# Designing a minibinder for an Acidihalobacter HIT domain-containing protein

Target sequence: MNAFTLDSRLAQDCHRMGRLPFSELLLMNNADYPWFILVPRTRETELYALEPALQAGLMTEVNRVAAFVKTACSQVEKLNVAAIGNIVRQLHVHVVGRHEKDPAWPGVVWGTTVRNTYTSEALARLRAQLHSAHLPGFTPLPD

Starting binder, 73 residues: QSEEELEEEEERELAEGFLEFFEQQLEEAKKRGEKDMKEVARSFEKLMEQFSEEARKEMLKEMKRMEREFEKQ

This is the structural model for those sequences.
Amino acid sequence: MNAFTLDSRLAQDCHRMGRLPFSELLLMNNADYPWFILVPRTRETELYALEPALQAGLMTEVNRVAAFVKTACSQVEKLNVAAIGNIVRQLHVHVVGRHEKDPAWPGVVWGTTVRNTYTSEALARLRAQLHSAHLPGFTPLPD
Amino acid sequence: QSEEELEEEEERELAEGFLEFFEQQLEEAKKRGEKDMKEVARSFEKLMEQFSEEARKEMLKEMKRMEREFEKQ
């Protein structure tokens, strides 16, 4: 693989969960939400500018992660999906599981303060669930 | 296993997922009655630049095989 460099702020704020055929899969280190981030391997900063194959591949991977969140996290009632990027310009797509009792409901999670981070045990359980989901082409990374 | 061997295995798995996705795009195009996938294939080829030269050669060979099967329809 040719080198792909993850933005340092994403690397600092997230656990690297693994690689998908078109994107890096991250978990935001905020345990109040099942909050994944997909980072497509591109220098483009906007979705509309992506090669058509990457647009389609990324959306497929976003949808696969969204389905995983909805089924693996029993409290999740709604998904929020967004590409924002006002601070971190590297293109990344959030997939966040939401429910009526989560701390930010009914507002958005972008820009909120982290209250709880993942324990080693909680992270390990989520990695195991993700592995068992058999997402096509997913290559887990050890923490 | 060395770090180099782990990276090669990881690359092979990513390449396999990439090719499976390309095959799915061809299958979906067949369902829509599309007859020409050259622009899509070119787009996939551009994305292959992220892979090593060895992987790209094998992937291109497989993609061309799939394209030929698509065109027989």
């Amino acid at each position: 693989m040719n080198a792909f460099t993850l933005d340092s702020r994403l690397a600092q704020d997230c656990h690297r969960m693994g690689r998908l055929p078109f994107s890096e899969l991250l978990l935001m280190n905020n345990a109040d939400y099942p909050w994944f981030i997909l980072v497509p391997r591109t220098r483009e900063t906007e979705l509309y500018a992506l090669e058509p194959a990457l647009q389609a591949g990324l959306m497929t991977e976003v949808n696969r992660v969204a389905a995983f969140v909805k089924t693996a996290c029993s409290q999740v009632e709604k998904l929020n999906v967004a590409a924002i990027g006002n601070i971190v310009r590297q293109l990344h797509v959030h997939v966040v599981g939401r429910h009526e009792k989560d701390p930010a409901w009914p507002g958005v999670v972008w820009g909120t303060t982290v209250r709880n981070t993942y324990t080693s045990e909680a992270l390990a359980r989520l990695r195991a669930q993700l592995h068992s989901a058999h997402l096509p082409g997913f290559t887990p990374l050890p923490d | 296993q060395s770090e180099e061997e782990l990276e090669e295995e990881e690359e092979r798995e990513l390449a396999e997922g990439f090719l499976e996705f390309f095959e799915q795009q061809l299958e979906e195009a067949k369902k829509r009655g599309e007859k020409d996938m050259k622009e899509v294939a070119r787009s996939f080829e551009k994305l292959m630049e992220q892979f090593s030269e060895e992987a790209r050669k094998e992937m291109l060979k497989e993609m061309k095989r799939m394209e030929r099967e698509f065109e027989k329809q």

The site on this HIT domain-containing protein includes its N-terminus, R19 to F22, R41, E51 and the following helix, and the P136 to T139 loop. Two binder helices lie against it. All structures and binding effects here are computed, and only experiments could confirm them.

The parent is the best design so far, and substitutions carry forward only where stated.

## 1. E13Q+S43G+L47M+F51V

What do these four substitutions do together?

Prediction: Binding is computed to be much weaker. In the parent, E13 and S43 hydrogen-bond to the target, while L47 and F51 rest against target F22 and M1, respectively. The variant cannot be placed reliably, and no single substitution can be blamed.

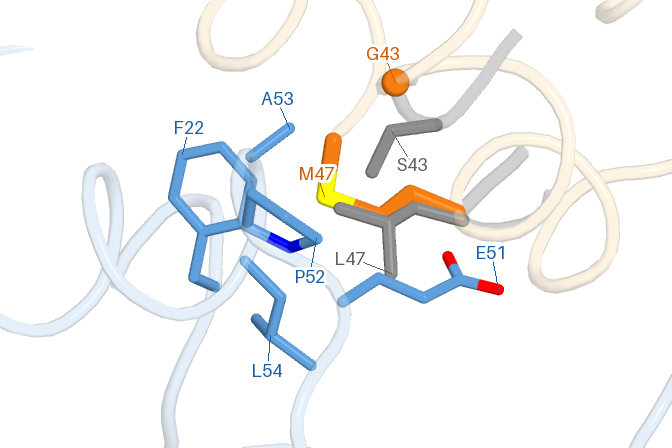
L47M and S43G near target F22, E51 and A53, with old side chains gray, new ones orange and target residues blue. These views use one predicted model apiece and draw its polar contacts as dashes; the text follows the consensus of the predictions, so the two can differ.

## 2. L14Q

How does a polar amide fare in place of this leucine?

Prediction: The variant is predicted to bind far worse. On the first helix, L14 nestles against target M1, R19 and L20. Glutamine may give up that nonpolar contact without compensation, though the resulting complex is uncertain.

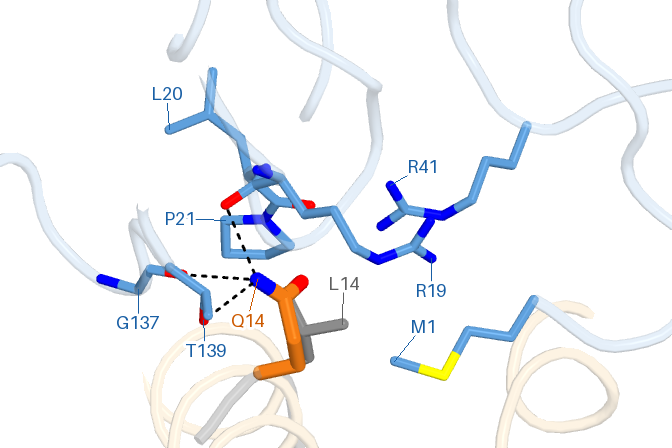
L14Q near target M1, R19 and L20.

## 3. K46N

What if this second-helix position loses its charge?

Prediction: Computed binding barely moves, so K46 stays. A hydrogen bond replaces the salt bridge to target E51 and apparently serves about as well.

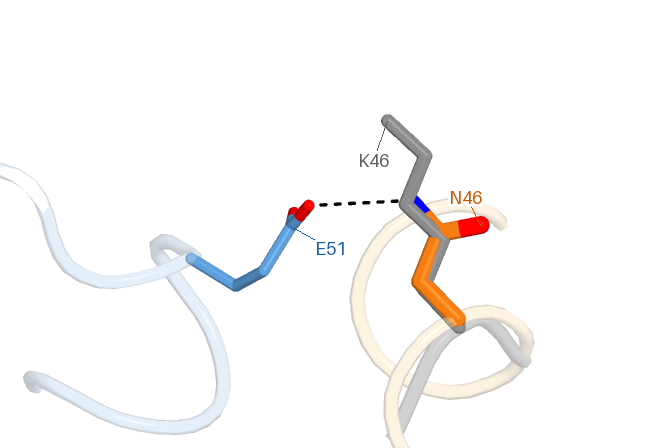
K46N beside target E51.

## 4. F51W

How does a larger ring suit the binder's loop?

Prediction: It is predicted to diminish binding. F51 lies against target M1. Tryptophan may fit less well there, but no dependable arrangement emerges to show how.

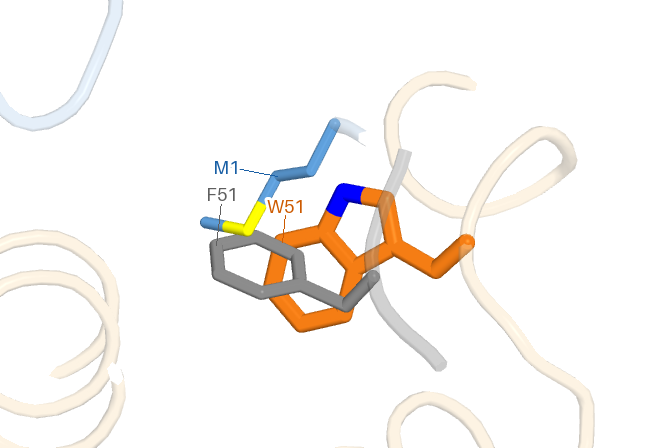
F51W beside target M1.

## 5. L14G

What happens without a side chain at binder position 14?

Prediction: Computed binding goes down sharply, and the binder's placement becomes unclear. Glycine cannot reproduce leucine's contacts with target M1, R19 and L20, and may also loosen the helix.

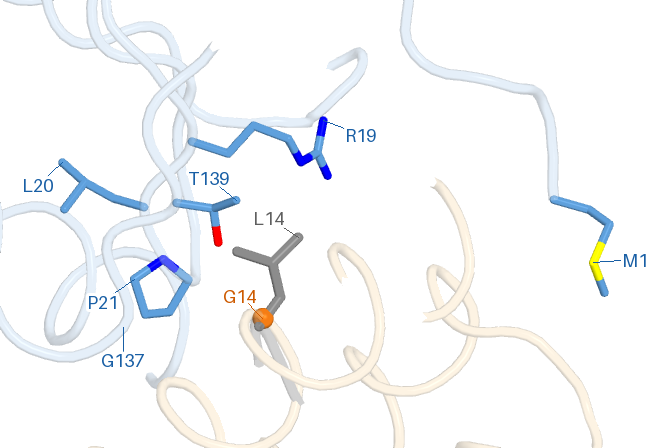
L14G near target M1, R19 and L20.

## 6. E13N

What does a shorter, neutral side chain do here?

Prediction: It is predicted to boost binding greatly. N13 keeps glutamate's hydrogen bond to target T139, adds one to the F138 backbone and touches G137, suggesting a closer fit to this target loop. E13N carries forward.

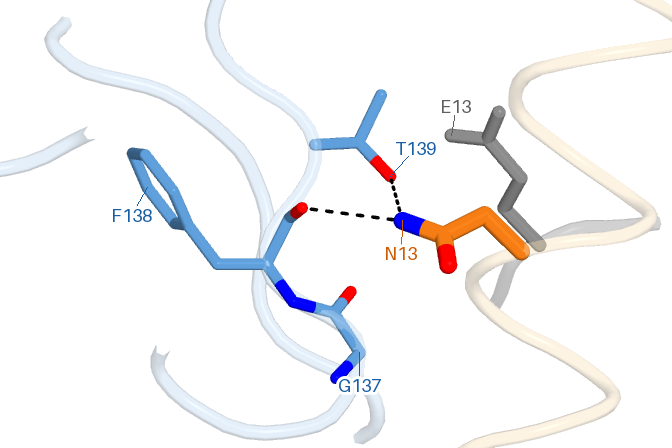
E13N beside target G137, F138 and T139.

## 7. S43N

How does asparagine compare with this second-helix serine?

Prediction: The variant is predicted to bind much worse. S43 hydrogen-bonds to the backbone of target A53, whereas N43 only grazes target P52 and A53. Binder K46 also loses its packing against target E51, so the larger side chain may disturb a close approach.

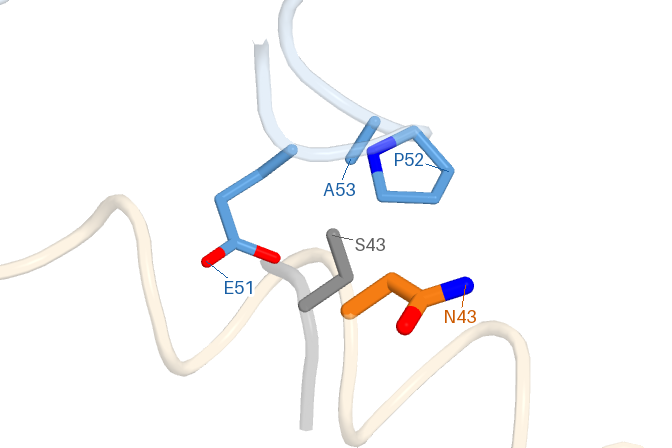
S43N near target E51, P52 and A53.

## 8. F51A

What if the loop's phenylalanine shrinks to alanine?

Prediction: Computed binding falls steeply, leaving no trustworthy model of the complex. Alanine probably cannot cover target M1 as F51 does. Together with F51W, this suggests that shape matters more than bulk.

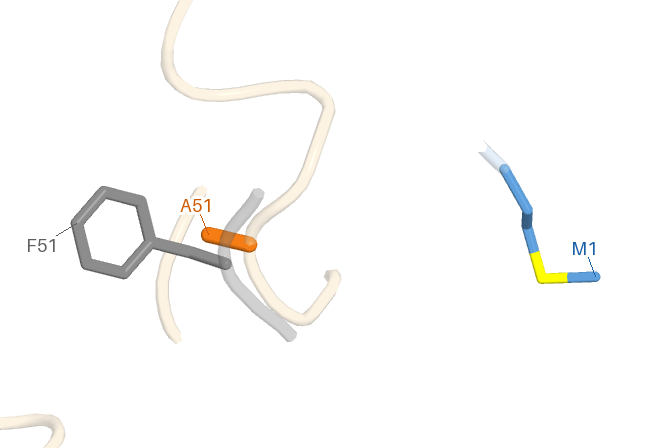
F51A beside target M1.

## 9. E11M+L14F+K46M+Q50W

How does a more hydrophobic face perform?

Prediction: This variant is predicted to bind far worse. M11 loses the hydrogen bond to target M1, F14 loses contact with target R19, and M46 cannot form the salt bridge to target E51. W50 reaches target F4 but gives up a hydrogen bond to target R41. The combined polar losses may outweigh the new packing.

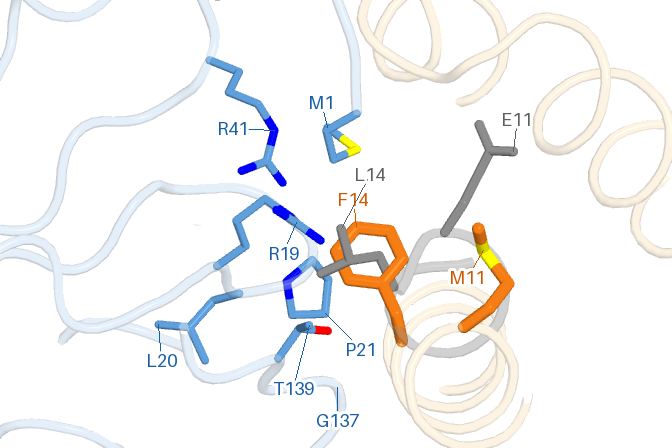
L14F and E11M near target M1, R19, L20 and P21.

## 10. E10Y+K46R+L47F+F51V

What comes of adding two rings, removing another and swapping lysine for arginine?

Prediction: Expected binding is much weaker. Y10 touches target R19, R46 retains the salt bridge to target E51, and F47 keeps most of leucine's contacts. Binder positions 11, 14 and 51 all let go of target M1, a possible cause, though no substitution is isolated.

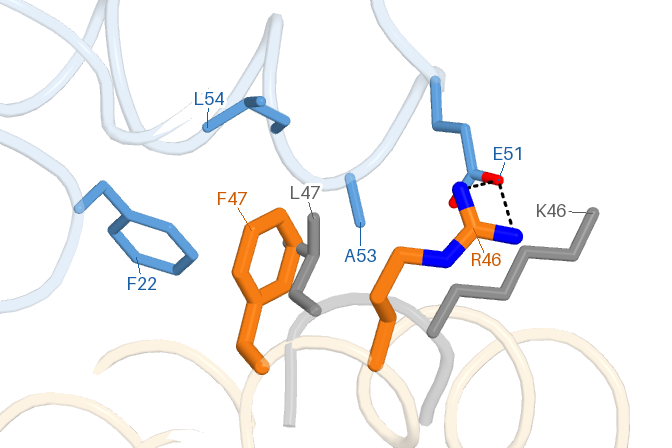
L47F and K46R near target F22, E51, A53 and L54.

## 11. E49W

How does tryptophan fare near the end of the second helix?

Prediction: Computed binding goes up. E49 meets target N2 through a backbone hydrogen bond, while W49 lies against target M1, N2 and R41. That broad surface seems to outweigh binder E11 losing its hold on target M1. E49W joins the parent.

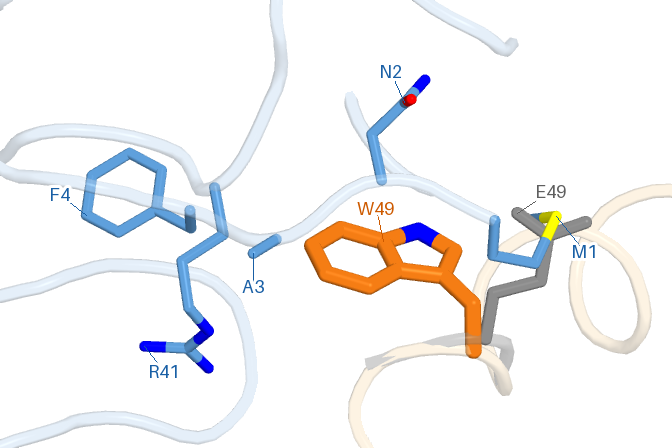
E49W near target M1, N2 and R41.

## 12. F21V

What if this first-helix ring becomes a small, branched side chain?

Prediction: The variant is predicted to bind better. F21 spans target F22, A56, G57 and T60, of which valine touches only F22. However, binder E20 gains a salt bridge to target R64, and binder Q25 reaches target A56, perhaps because the helix can settle differently. F21V is kept.

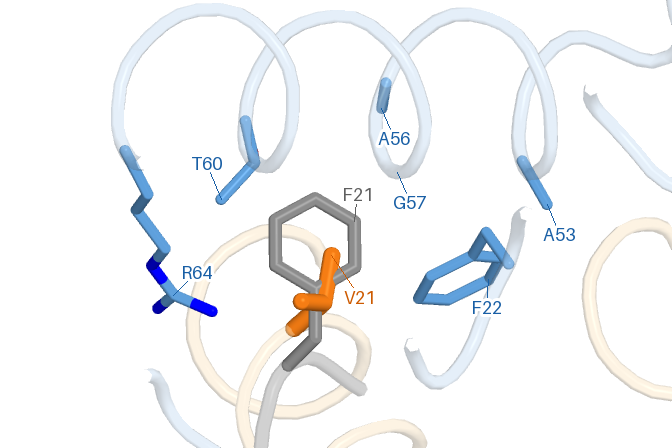
F21V near target F22, A56, T60 and R64.

## 13. G17K

What does lysine do in place of the first helix's glycine?

Prediction: It is predicted to diminish binding greatly. G17 just brushes target P21 and G137. Lysine contacts both, but binder N13 loses its contacts with target G137 and F138, suggesting that the added bulk displaces it.

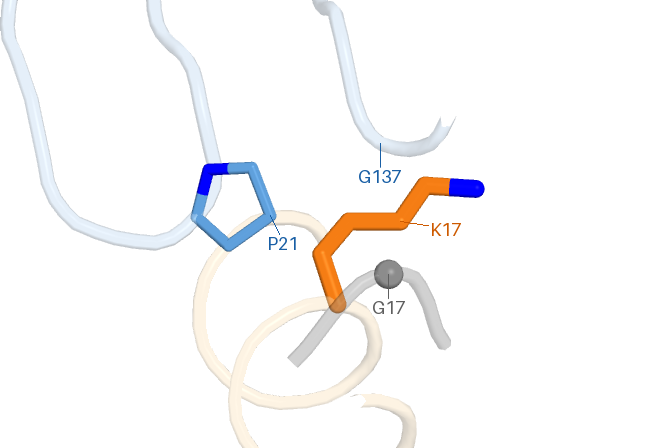
G17K beside target P21 and G137.

## 14. E3P+L14E+V40M+M48L

How does a charge at binder position 14 fare alongside three other substitutions?

Prediction: Computed binding is stronger, and all four carry forward. E14 trades leucine's contacts with target M1 and L20 for salt bridges to target R19 and R41, which neutral glutamine or glycine could not form. M40 gains contact with target P52 and A53, while P3 and L48 make no lasting target contact. The salt bridges and the new packing may both help, but their shares are unknown.

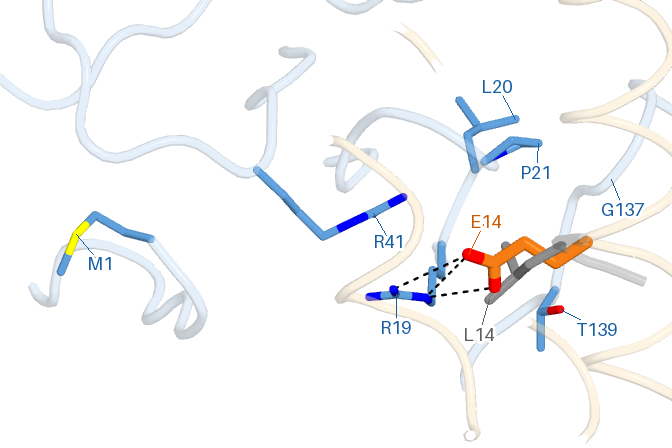
L14E near target R19, P21 and R41.

## 15. N13I

What if this asparagine turns nonpolar?

Prediction: Expected binding is about the same, so N13 remains. Isoleucine loses the hydrogen bond to target F138 but touches target G137 and T139, which may compensate.

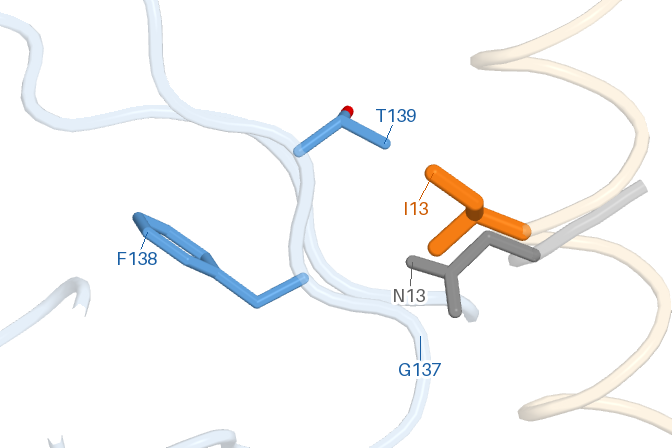
N13I beside target G137, F138 and T139.

## 16. E10R+N13L+E14M+L47R

How does a more positively charged face perform?

Prediction: Computed binding goes down. R10 brings like charge near target R19, M14 loses both arginine salt bridges, and L13 loses the hydrogen bond to target F138. R47 gains a salt bridge to target E51 but leaves target F22. Poorer charge matching around the target's arginines may contribute.

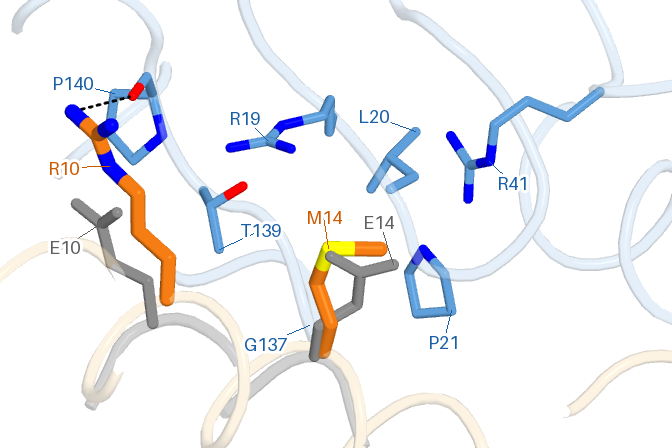
E14M and E10R near target R19, P21, R41 and T139.

## What this target wants

The best design is variant 14, which carries E3P+E13N+L14E+F21V+V40M+M48L+E49W and is predicted to bind far better than the start.

Final sequence: QSPEELEEEEERNEAEGFLEVFEQQLEEAKKRGEKDMKEMARSFEKLLWQFSEEARKEMLKEMKRMEREFEKQ

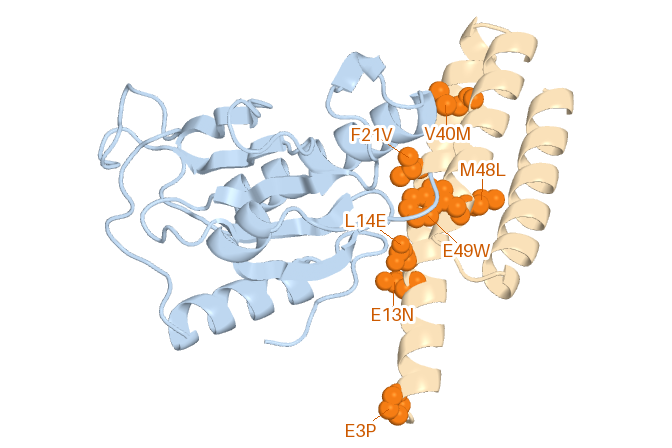
The final complex, with the target pale blue, the binder pale orange and side chains that differ from the start as orange spheres.

The predictions favor a nonpolar center, with binder F18, V21, F44 and L47 surrounding target F22. Size preferences are local: valine does better than phenylalanine at binder position 21, while position 49 benefits from a broad tryptophan beside the target's N-terminus.

Around this center, the favored design pairs opposite charges: binder E14 with target R19 and R41, binder E20 with target R64, and binder K46 with target E51, where a hydrogen bond also serves. The support for E14 comes only from a combined variant. Binder position 13 suits a neutral residue that fits the target loop, either asparagine or isoleucine.

The predictions argue against enlarging binder G17 to lysine or S43 to asparagine, replacing F51 with alanine or tryptophan, and putting glutamine or glycine at position 14. More tentatively, they also disfavor positive charge near target R19.